# Side-chain changes in a minibinder against an Aha1-like domain

The surface covered by this binder was a set of β-strands and an adjoining loop on a bacterial Activator of Hsp90 ATPase homologue 1/2-like C-terminal domain-containing protein. The strands offered aromatic and aliphatic side chains bordered by charged ones, and two helices of a 69-residue minibinder lay against this site. All structures and outcomes described here were computed, and none was measured in an assay.

Target sequence: MSKSEKTLEFKFERTIPALPSDVFDGWLNPKIPGNPWHMADKLLLDPKVDGMFYWTTKDTPHYGLFTEVERPSRIRHTWMSPNTLGRESTVTVTFRKQGDETLMTLVHSNLPEDDKAKSHEKGWNYFLDMFPKQFGSVSSEKK

Starting binder sequence: SKEYLETIKEIAEEVAEMWLKRFREQKAKGEDVTKKAFKAFVKFMKKFPGEDAKEILEEVIKEYEELRQ

In silico complex, binder last:
């Protein structure tokens, strides 16, 4: 018996001054500020189809399974935490070339309609405001 | 490596303990345990390597099924 269940979805877009392959690699690299993995107190990150991730910040664990990892254009994984009420949600990240830049789109879907799930909007904006700065902040070019 | 497997075991224990506590709290309140959260947890735990992780998962499944009774 399927029931109509309301869910939340958040969509974010950022233009990043780098090619899709660099942005894709940076998003999956824990050494790059502005992605979720960088600020983890404890981290497991296996970014391949059927690979797991698990990361914590303070007392909040976040975990999931990668379902698509298509370099340089697309990542999809599940996302579970106390803020999803333990239920499976989905994060899809795409990287589309726009000239010499990348349009990065993140969609977090299938979230329960709950105040805790709404907190994801602020959290993703925090990451996505910081992440693009890692590519355009060049005081010394290097080669 | 041995450090990697120990890390996997610690994570499996942390995730399992977090959800068992939540399931027990719902049982103690007389509320139903949510099927969707449990299904997502089982799917995730099945991906952990190693026998310790399998044993942890089996115990959590048993406890969850008892809580639903």
């Amino acid at each position: 018996m399927s029931k109509s269940e309301k869910t939340l979805e958040f969509k974010f877009e950022r233009t990043i001054p780098a090619l899709p392959s660099d942005v894709f690699d940076g998003w999956l690299n824990p050494k790059i500020p502005g992605n979720p993995w960088h600020m983890a107190d404890k981290l497991l990150l296996d970014p391949k189809v059927d690979g797991m991730f698990y990361w914590t910040t303070k007392d909040t664990p976040h975990y999931g399974l990668f379902t698509e990892v298509e370099r340089p254009s697309r990542i999809r994984h599940t996302w579970m935490s106390p803020n999803t009420l333990g239920r499976e949600s989905t994060v899809t990240v795409t990287f589309r070339k726009q000239g010499d830049e990348t349009l990065m789109t993140l969609v977090h879907s299938n979230l329960p309609e709950d105040d805790k799930a709404k907190s994801h909007e602020k959290g993703w904006n925090y990451f996505l405001d910081m992440f693009p700065k890692q590519f355009g902040s060049v005081s010394s070019e290097k080669k | 490596s041995k450090e990697y497997l120990e890390t996997i075991k610690e994570i499996a224990e942390e995730v399992a303990e977090m959800w068992l506590k939540r399931f027990r709290e719902q049982k103690a309140k007389g509320e139903d345990v949510t099927k969707k959260a449990f299904k997502a947890f089982v799917k995730f735990m099945k991906k952990f390597p190693g026998e310790d992780a399998k044993e942890i998962l089996e115990e959590v499944i048993k406890e969850y099924e008892e809580l639903r009774q």

Each step made one change to the template, meaning the best design up to that point, and was compared with it.

## 1. A37->K

The change A37->K ranked worse than the starting design, which remained the template. In the binder's second helix, A37 had rested against G86 in the target's loop. With lysine there, the complex could not be modelled with confidence. Glycine has no side chain and lets a helix approach closely, so there was probably too little room for a long, charged residue.

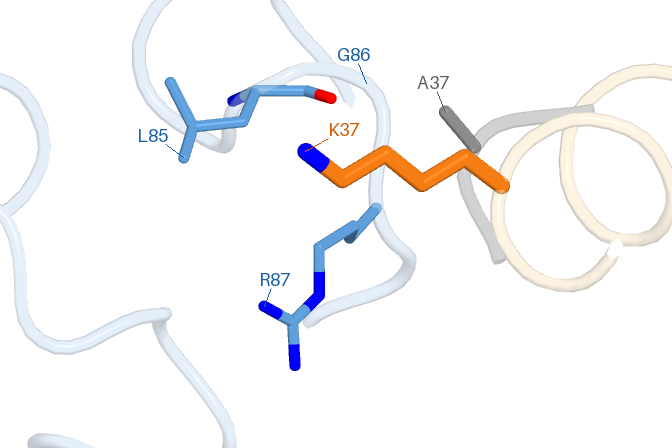
A37->K near target L85, G86 and R87, with the variant laid onto the earlier pose, the old side chain gray, the new one orange and target residues blue. Here and below, any dashes link polar atoms that lie close in one sampled model; only those that persist from model to model count as bonds in the text.

## 2. I11->R

The calculation strongly disfavored I11->R, and the change was dropped. Binder I11, in the first helix, had packed against L44 and Y54 on the target's strands, whereas the arginine variant had no reliable placement. Burying a charge against nonpolar side chains is costly because the water it sheds is not replaced, which may explain the size of the loss.

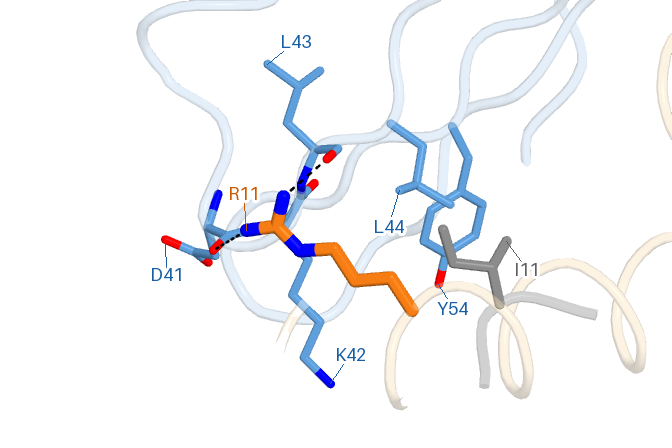
I11->R beside target D41, K42, L43, L44 and Y54.

## 3. M18->F

With M18->F, the design scored above the template and replaced it. Methionine at this first-helix position had touched target P61. Phenylalanine kept that contact and also reached target P82 in the loop. Aromatic faces pack well against proline rings, and bridging the strand and the loop in this way was the likely source of the gain.

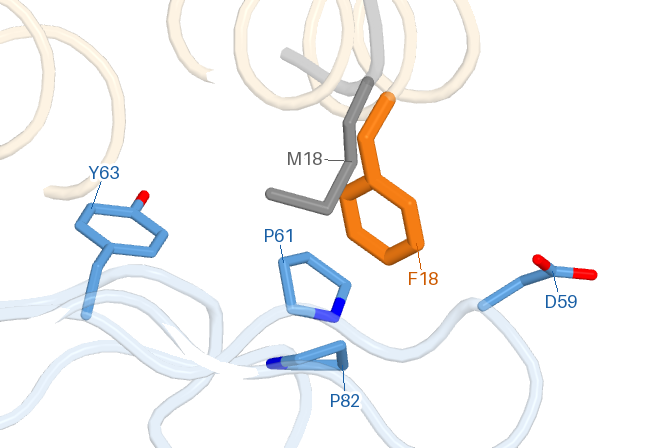
M18->F among target D59, P61, Y63 and P82.

## 4. I11->S

The predicted effect of I11->S was strongly negative, so isoleucine stayed. In place of its packing on target L44 and Y54, the model offered no dependable arrangement of the two chains. Serine is small and arginine is large, yet both fared badly here. Their shared polarity suggested that this patch needed a hydrophobic partner.

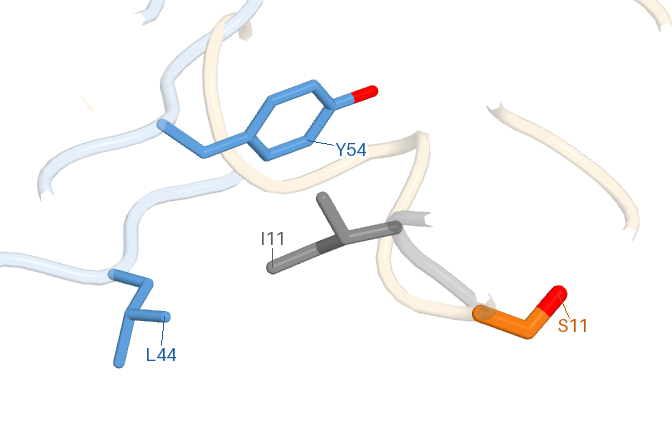
I11->S near target L44 and Y54, with the variant superimposed on the earlier pose.

## 5. I11->V

I11->V ranked about level with the template and was not carried forward. Valine still packed on target Y54 but no longer reached L44, and elsewhere binder K36 lost its salt bridge to target E5. Valine is β-branched and nonpolar like isoleucine, with one carbon fewer. Keeping that character apparently mattered more than keeping every contact.

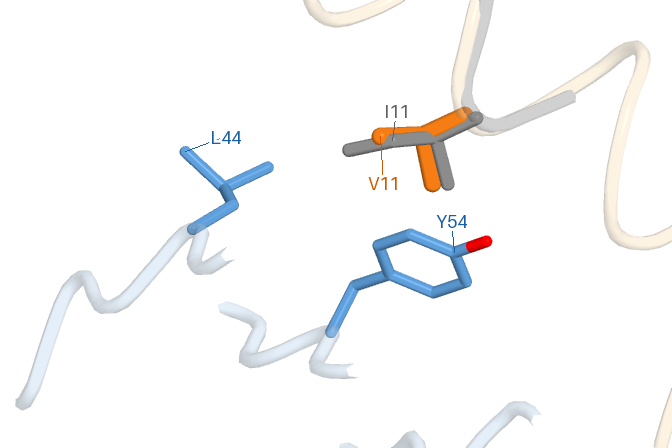
I11->V with target L44 and Y54.

## 6. K36->E

The charge reversal K36->E made little difference to the ranking, and the template kept its lysine. From the second helix, K36 had formed a salt bridge with target E5 while lying against target R87, a like charge. Glutamate stayed against R87 but formed no salt bridge with it, and the pairing with E5 was gone. Removing both a repulsion and an attraction may have left the balance even.

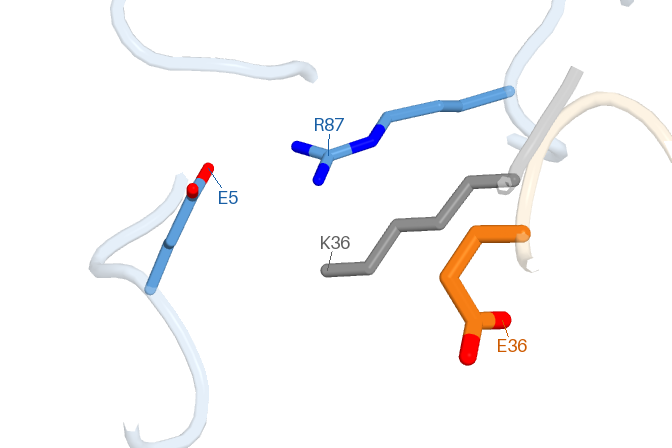
K36->E with target E5 and R87.

## 7. F18->I

The F18->I variant was expected to be a weaker binder, and phenylalanine was retained. Isoleucine touched target P61 but lost P82, leaving the same contact that methionine had made. Both aliphatic residues ranked below the aromatic one, so hydrophobicity alone seemed insufficient here. The reach and flat shape of the ring probably counted too.

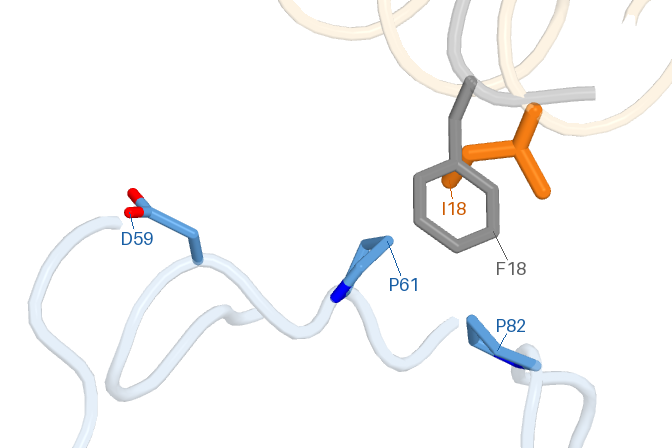
F18->I near target D59, P61 and P82.

## 8. T34->D

T34->D was favored by the calculation and entered the template. Threonine, in the binder loop leading into the second helix, had made no steady contact with the target. Aspartate lay against target R87 and formed a salt bridge with it, while binder W19 gained packing on target P82. A carboxylate is a natural partner for arginine, and this pairing plausibly secured the edge of the interface.

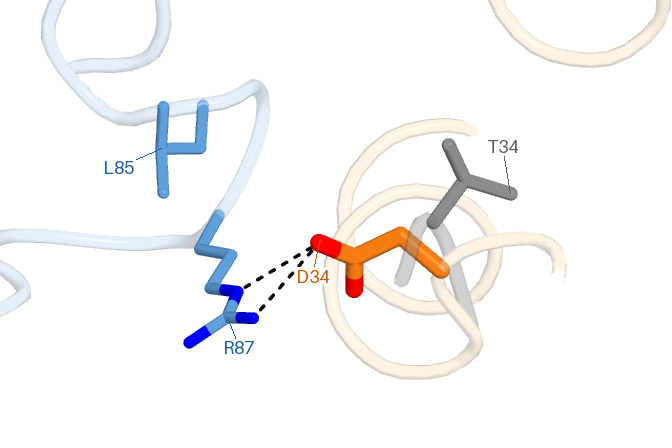
T34->D beside target L85 and R87.

## 9. D34->I

D34->I scored below the template and was set aside. Both the salt bridge and the packing with target R87 disappeared, and isoleucine found no lasting contact in their place. This supported the idea that the previous gain came from engaging the target's loop, since a second residue that failed to engage it also ranked below aspartate.

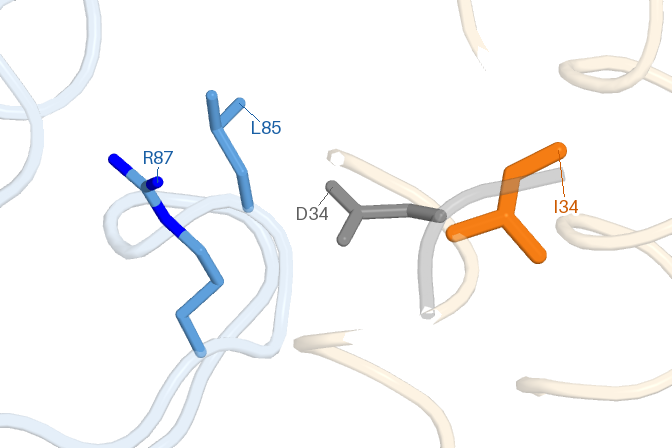
D34->I with target L85 and R87.

## 10. A37->I

The calculation disfavored A37->I, leaving alanine in place. Isoleucine kept the contact with target G86 and added one with L85, so the contacts alone did not explain the loss. Taken with the lysine result, it suggested that a larger residue here kept the helix from settling close to the loop. Touching more of a target does not always mean fitting it better.

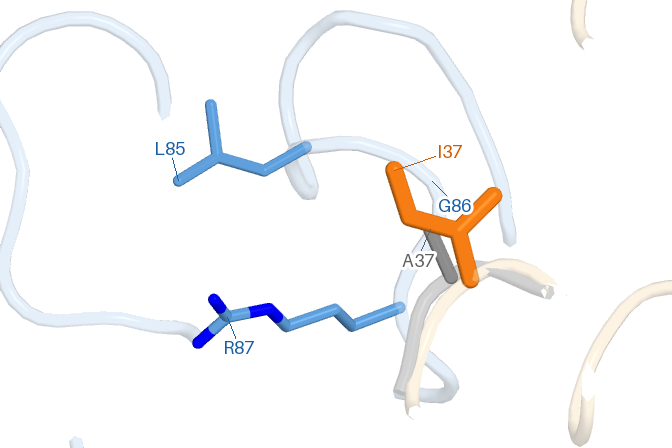
A37->I next to target L85, G86 and R87.

## 11. E10->R

The predicted effect of E10->R was roughly neutral, and the template was unchanged. In this template, E10 of the first helix formed a salt bridge with target K42. Arginine put a positive charge near that lysine instead, with no evident penalty. Charge pairs exposed to water often contribute little, and binder E14, another partner of K42, may have made this one dispensable.

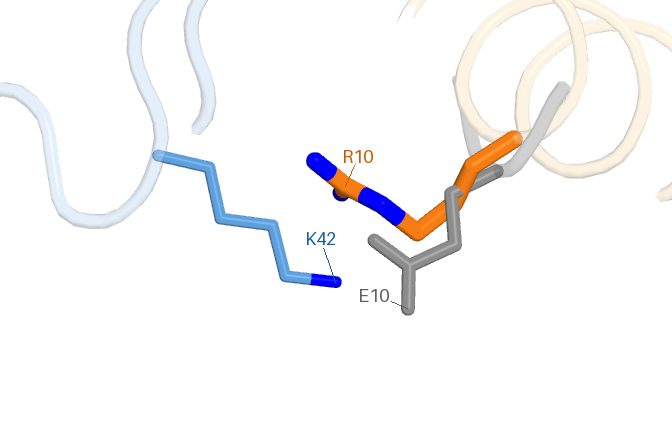
E10->R near target K42.

## 12. K36->E

Tried on the template that now carried D34, K36->E again ranked about the same and was not adopted. This time the lysine had no salt bridge with target E5 to lose. It lay against the like-charged target R87, and glutamate preserved that packing. Relieving the apparent repulsion brought no clear gain in either setting, so the simpler inference was that charge at position 36 mattered little.

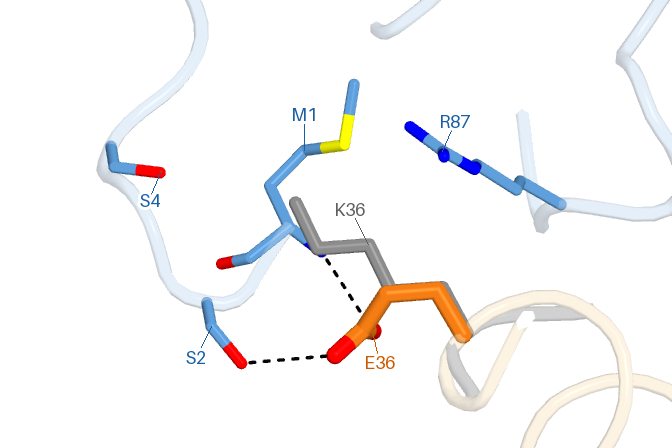
K36->E with target M1, S2, S4 and R87.

## 13. D34->N

D34->N scored on a par with the template, which kept aspartate. Asparagine gave up the contacts with target R87 and instead hydrogen-bonded to the backbone of target L85, while binder W19 lost its packing on target S81. A negative charge therefore did not appear essential. Across threonine, isoleucine, aspartate and asparagine, the favored residues were those that made a polar contact with the target's loop.

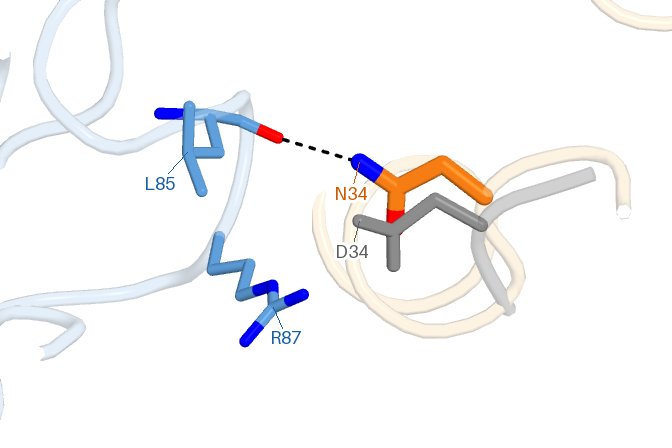
D34->N alongside target L85 and R87.

## 14. T7->F

The design carrying T7->F was expected to be a stronger binder and became the template. Threonine, early in the first helix, had no persistent contact with the target. Phenylalanine reached the strand bearing target K42, L43 and L44 and packed along it. The ring probably extended the hydrophobic patch begun by binder I11, one helical turn away, since even lysine offers a nonpolar stem to pack against.

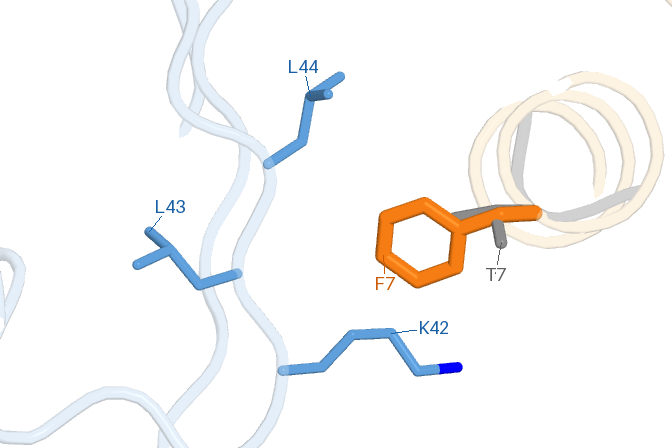
T7->F beside target K42, L43 and L44.

## 15. F48->M

F48->M ranked better and was carried forward. This position lay in the loop after the binder's second helix, and both the old and new residues packed on target M52. The contacts therefore gave no explanation for the gain. Flexible methionine may have fitted the same surface more easily than a rigid ring.

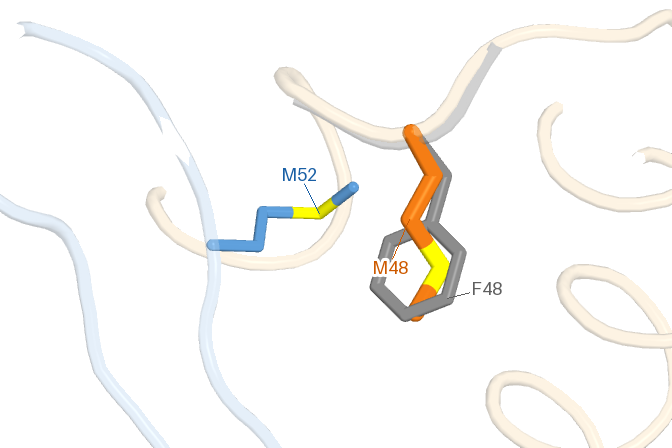
F48->M with target M52.

## 16. F38->Y

The calculation was essentially indifferent to F38->Y, and phenylalanine stayed. Neither residue at this second-helix position held a contact with the target. The added hydroxyl thus had no apparent partner across the interface, consistent with the flat outcome.

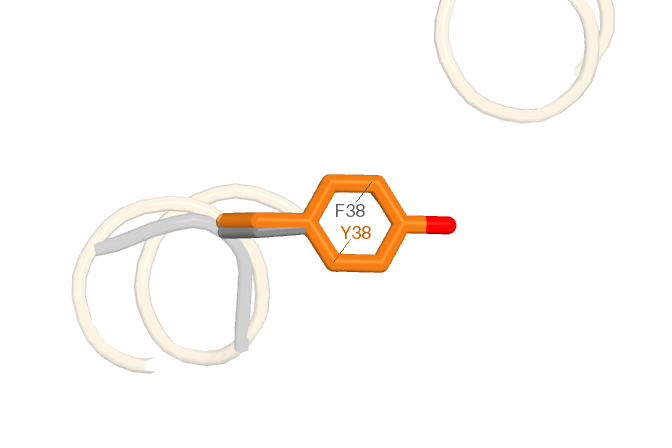
F38->Y, with no target residue close enough to be drawn.

## 17. W19->I

W19->I had a positive predicted effect and was taken into the template. In the first helix, tryptophan had hydrogen-bonded to target Y63 and packed on target P82, L85 and G86. Isoleucine only grazed Y63. Other binder residues made new contacts, however: E14 packed on target Y54, and F18 on target Y63 and S81, although A40 lost its packing on target R87. The bulky indole may have prevented the rest of the helix from seating closely, so that a residue rich in contacts was still a net cost.

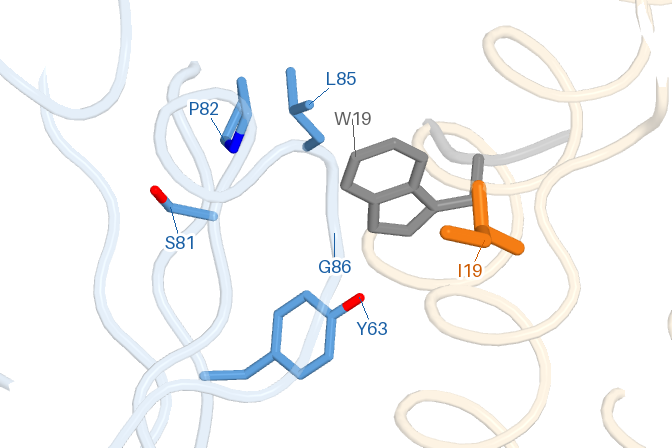
W19->I among target Y63, S81, P82, L85 and G86.

## The final design and what the target favored

The best design combined T7->F + M18->F + W19->I + T34->D + F48->M. It ranked far better than the start, and its interface was predicted with confidence.

Final binder sequence: SKEYLEFIKEIAEEVAEFILKRFREQKAKGEDVDKKAFKAFVKFMKKMPGEDAKEILEEVIKEYEELRQ

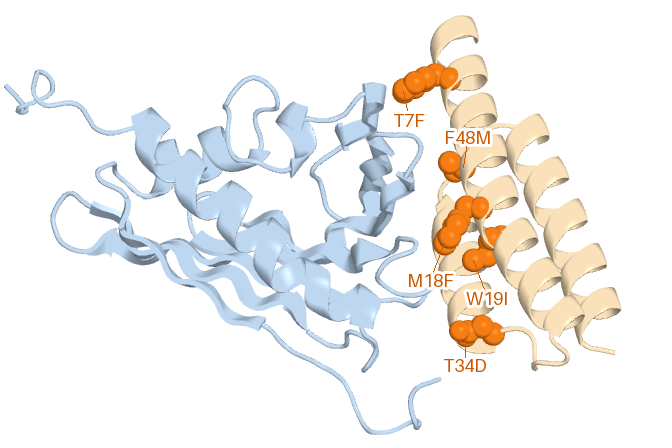
The whole final complex, with the target pale blue, the binder pale orange and the side chains that differ from the start as orange spheres.

Over the target's strands, the predictions favored nonpolar cover. This meant phenylalanine at binder position 7 against target K42 to L44, isoleucine or valine at 11 against target Y54, and methionine in preference to phenylalanine at 48 against target M52. Binder V15 packed on target Y54 and Y63, and binder F44 on target M52, Y63, G64 and L65, although neither was varied.

Near the target's loop, the predictions favored a close fit. Phenylalanine at binder position 18 spanned target P61 and P82, isoleucine was preferred to tryptophan at 19, and alanine at 37 suited the approach to target G86. Position 34 did best with a polar group that engaged the loop, either aspartate or asparagine.

Binder E14, K43 and K47 formed salt bridges with target K42, E88 and D50, respectively, but their importance went untested, and charge reversals at binder positions 10 and 36 had little predicted effect. The calculation most strongly disfavored a polar or charged residue at 11. It also argued against larger side chains at 37, losing the ring at 18 and placing a nonpolar residue at 34.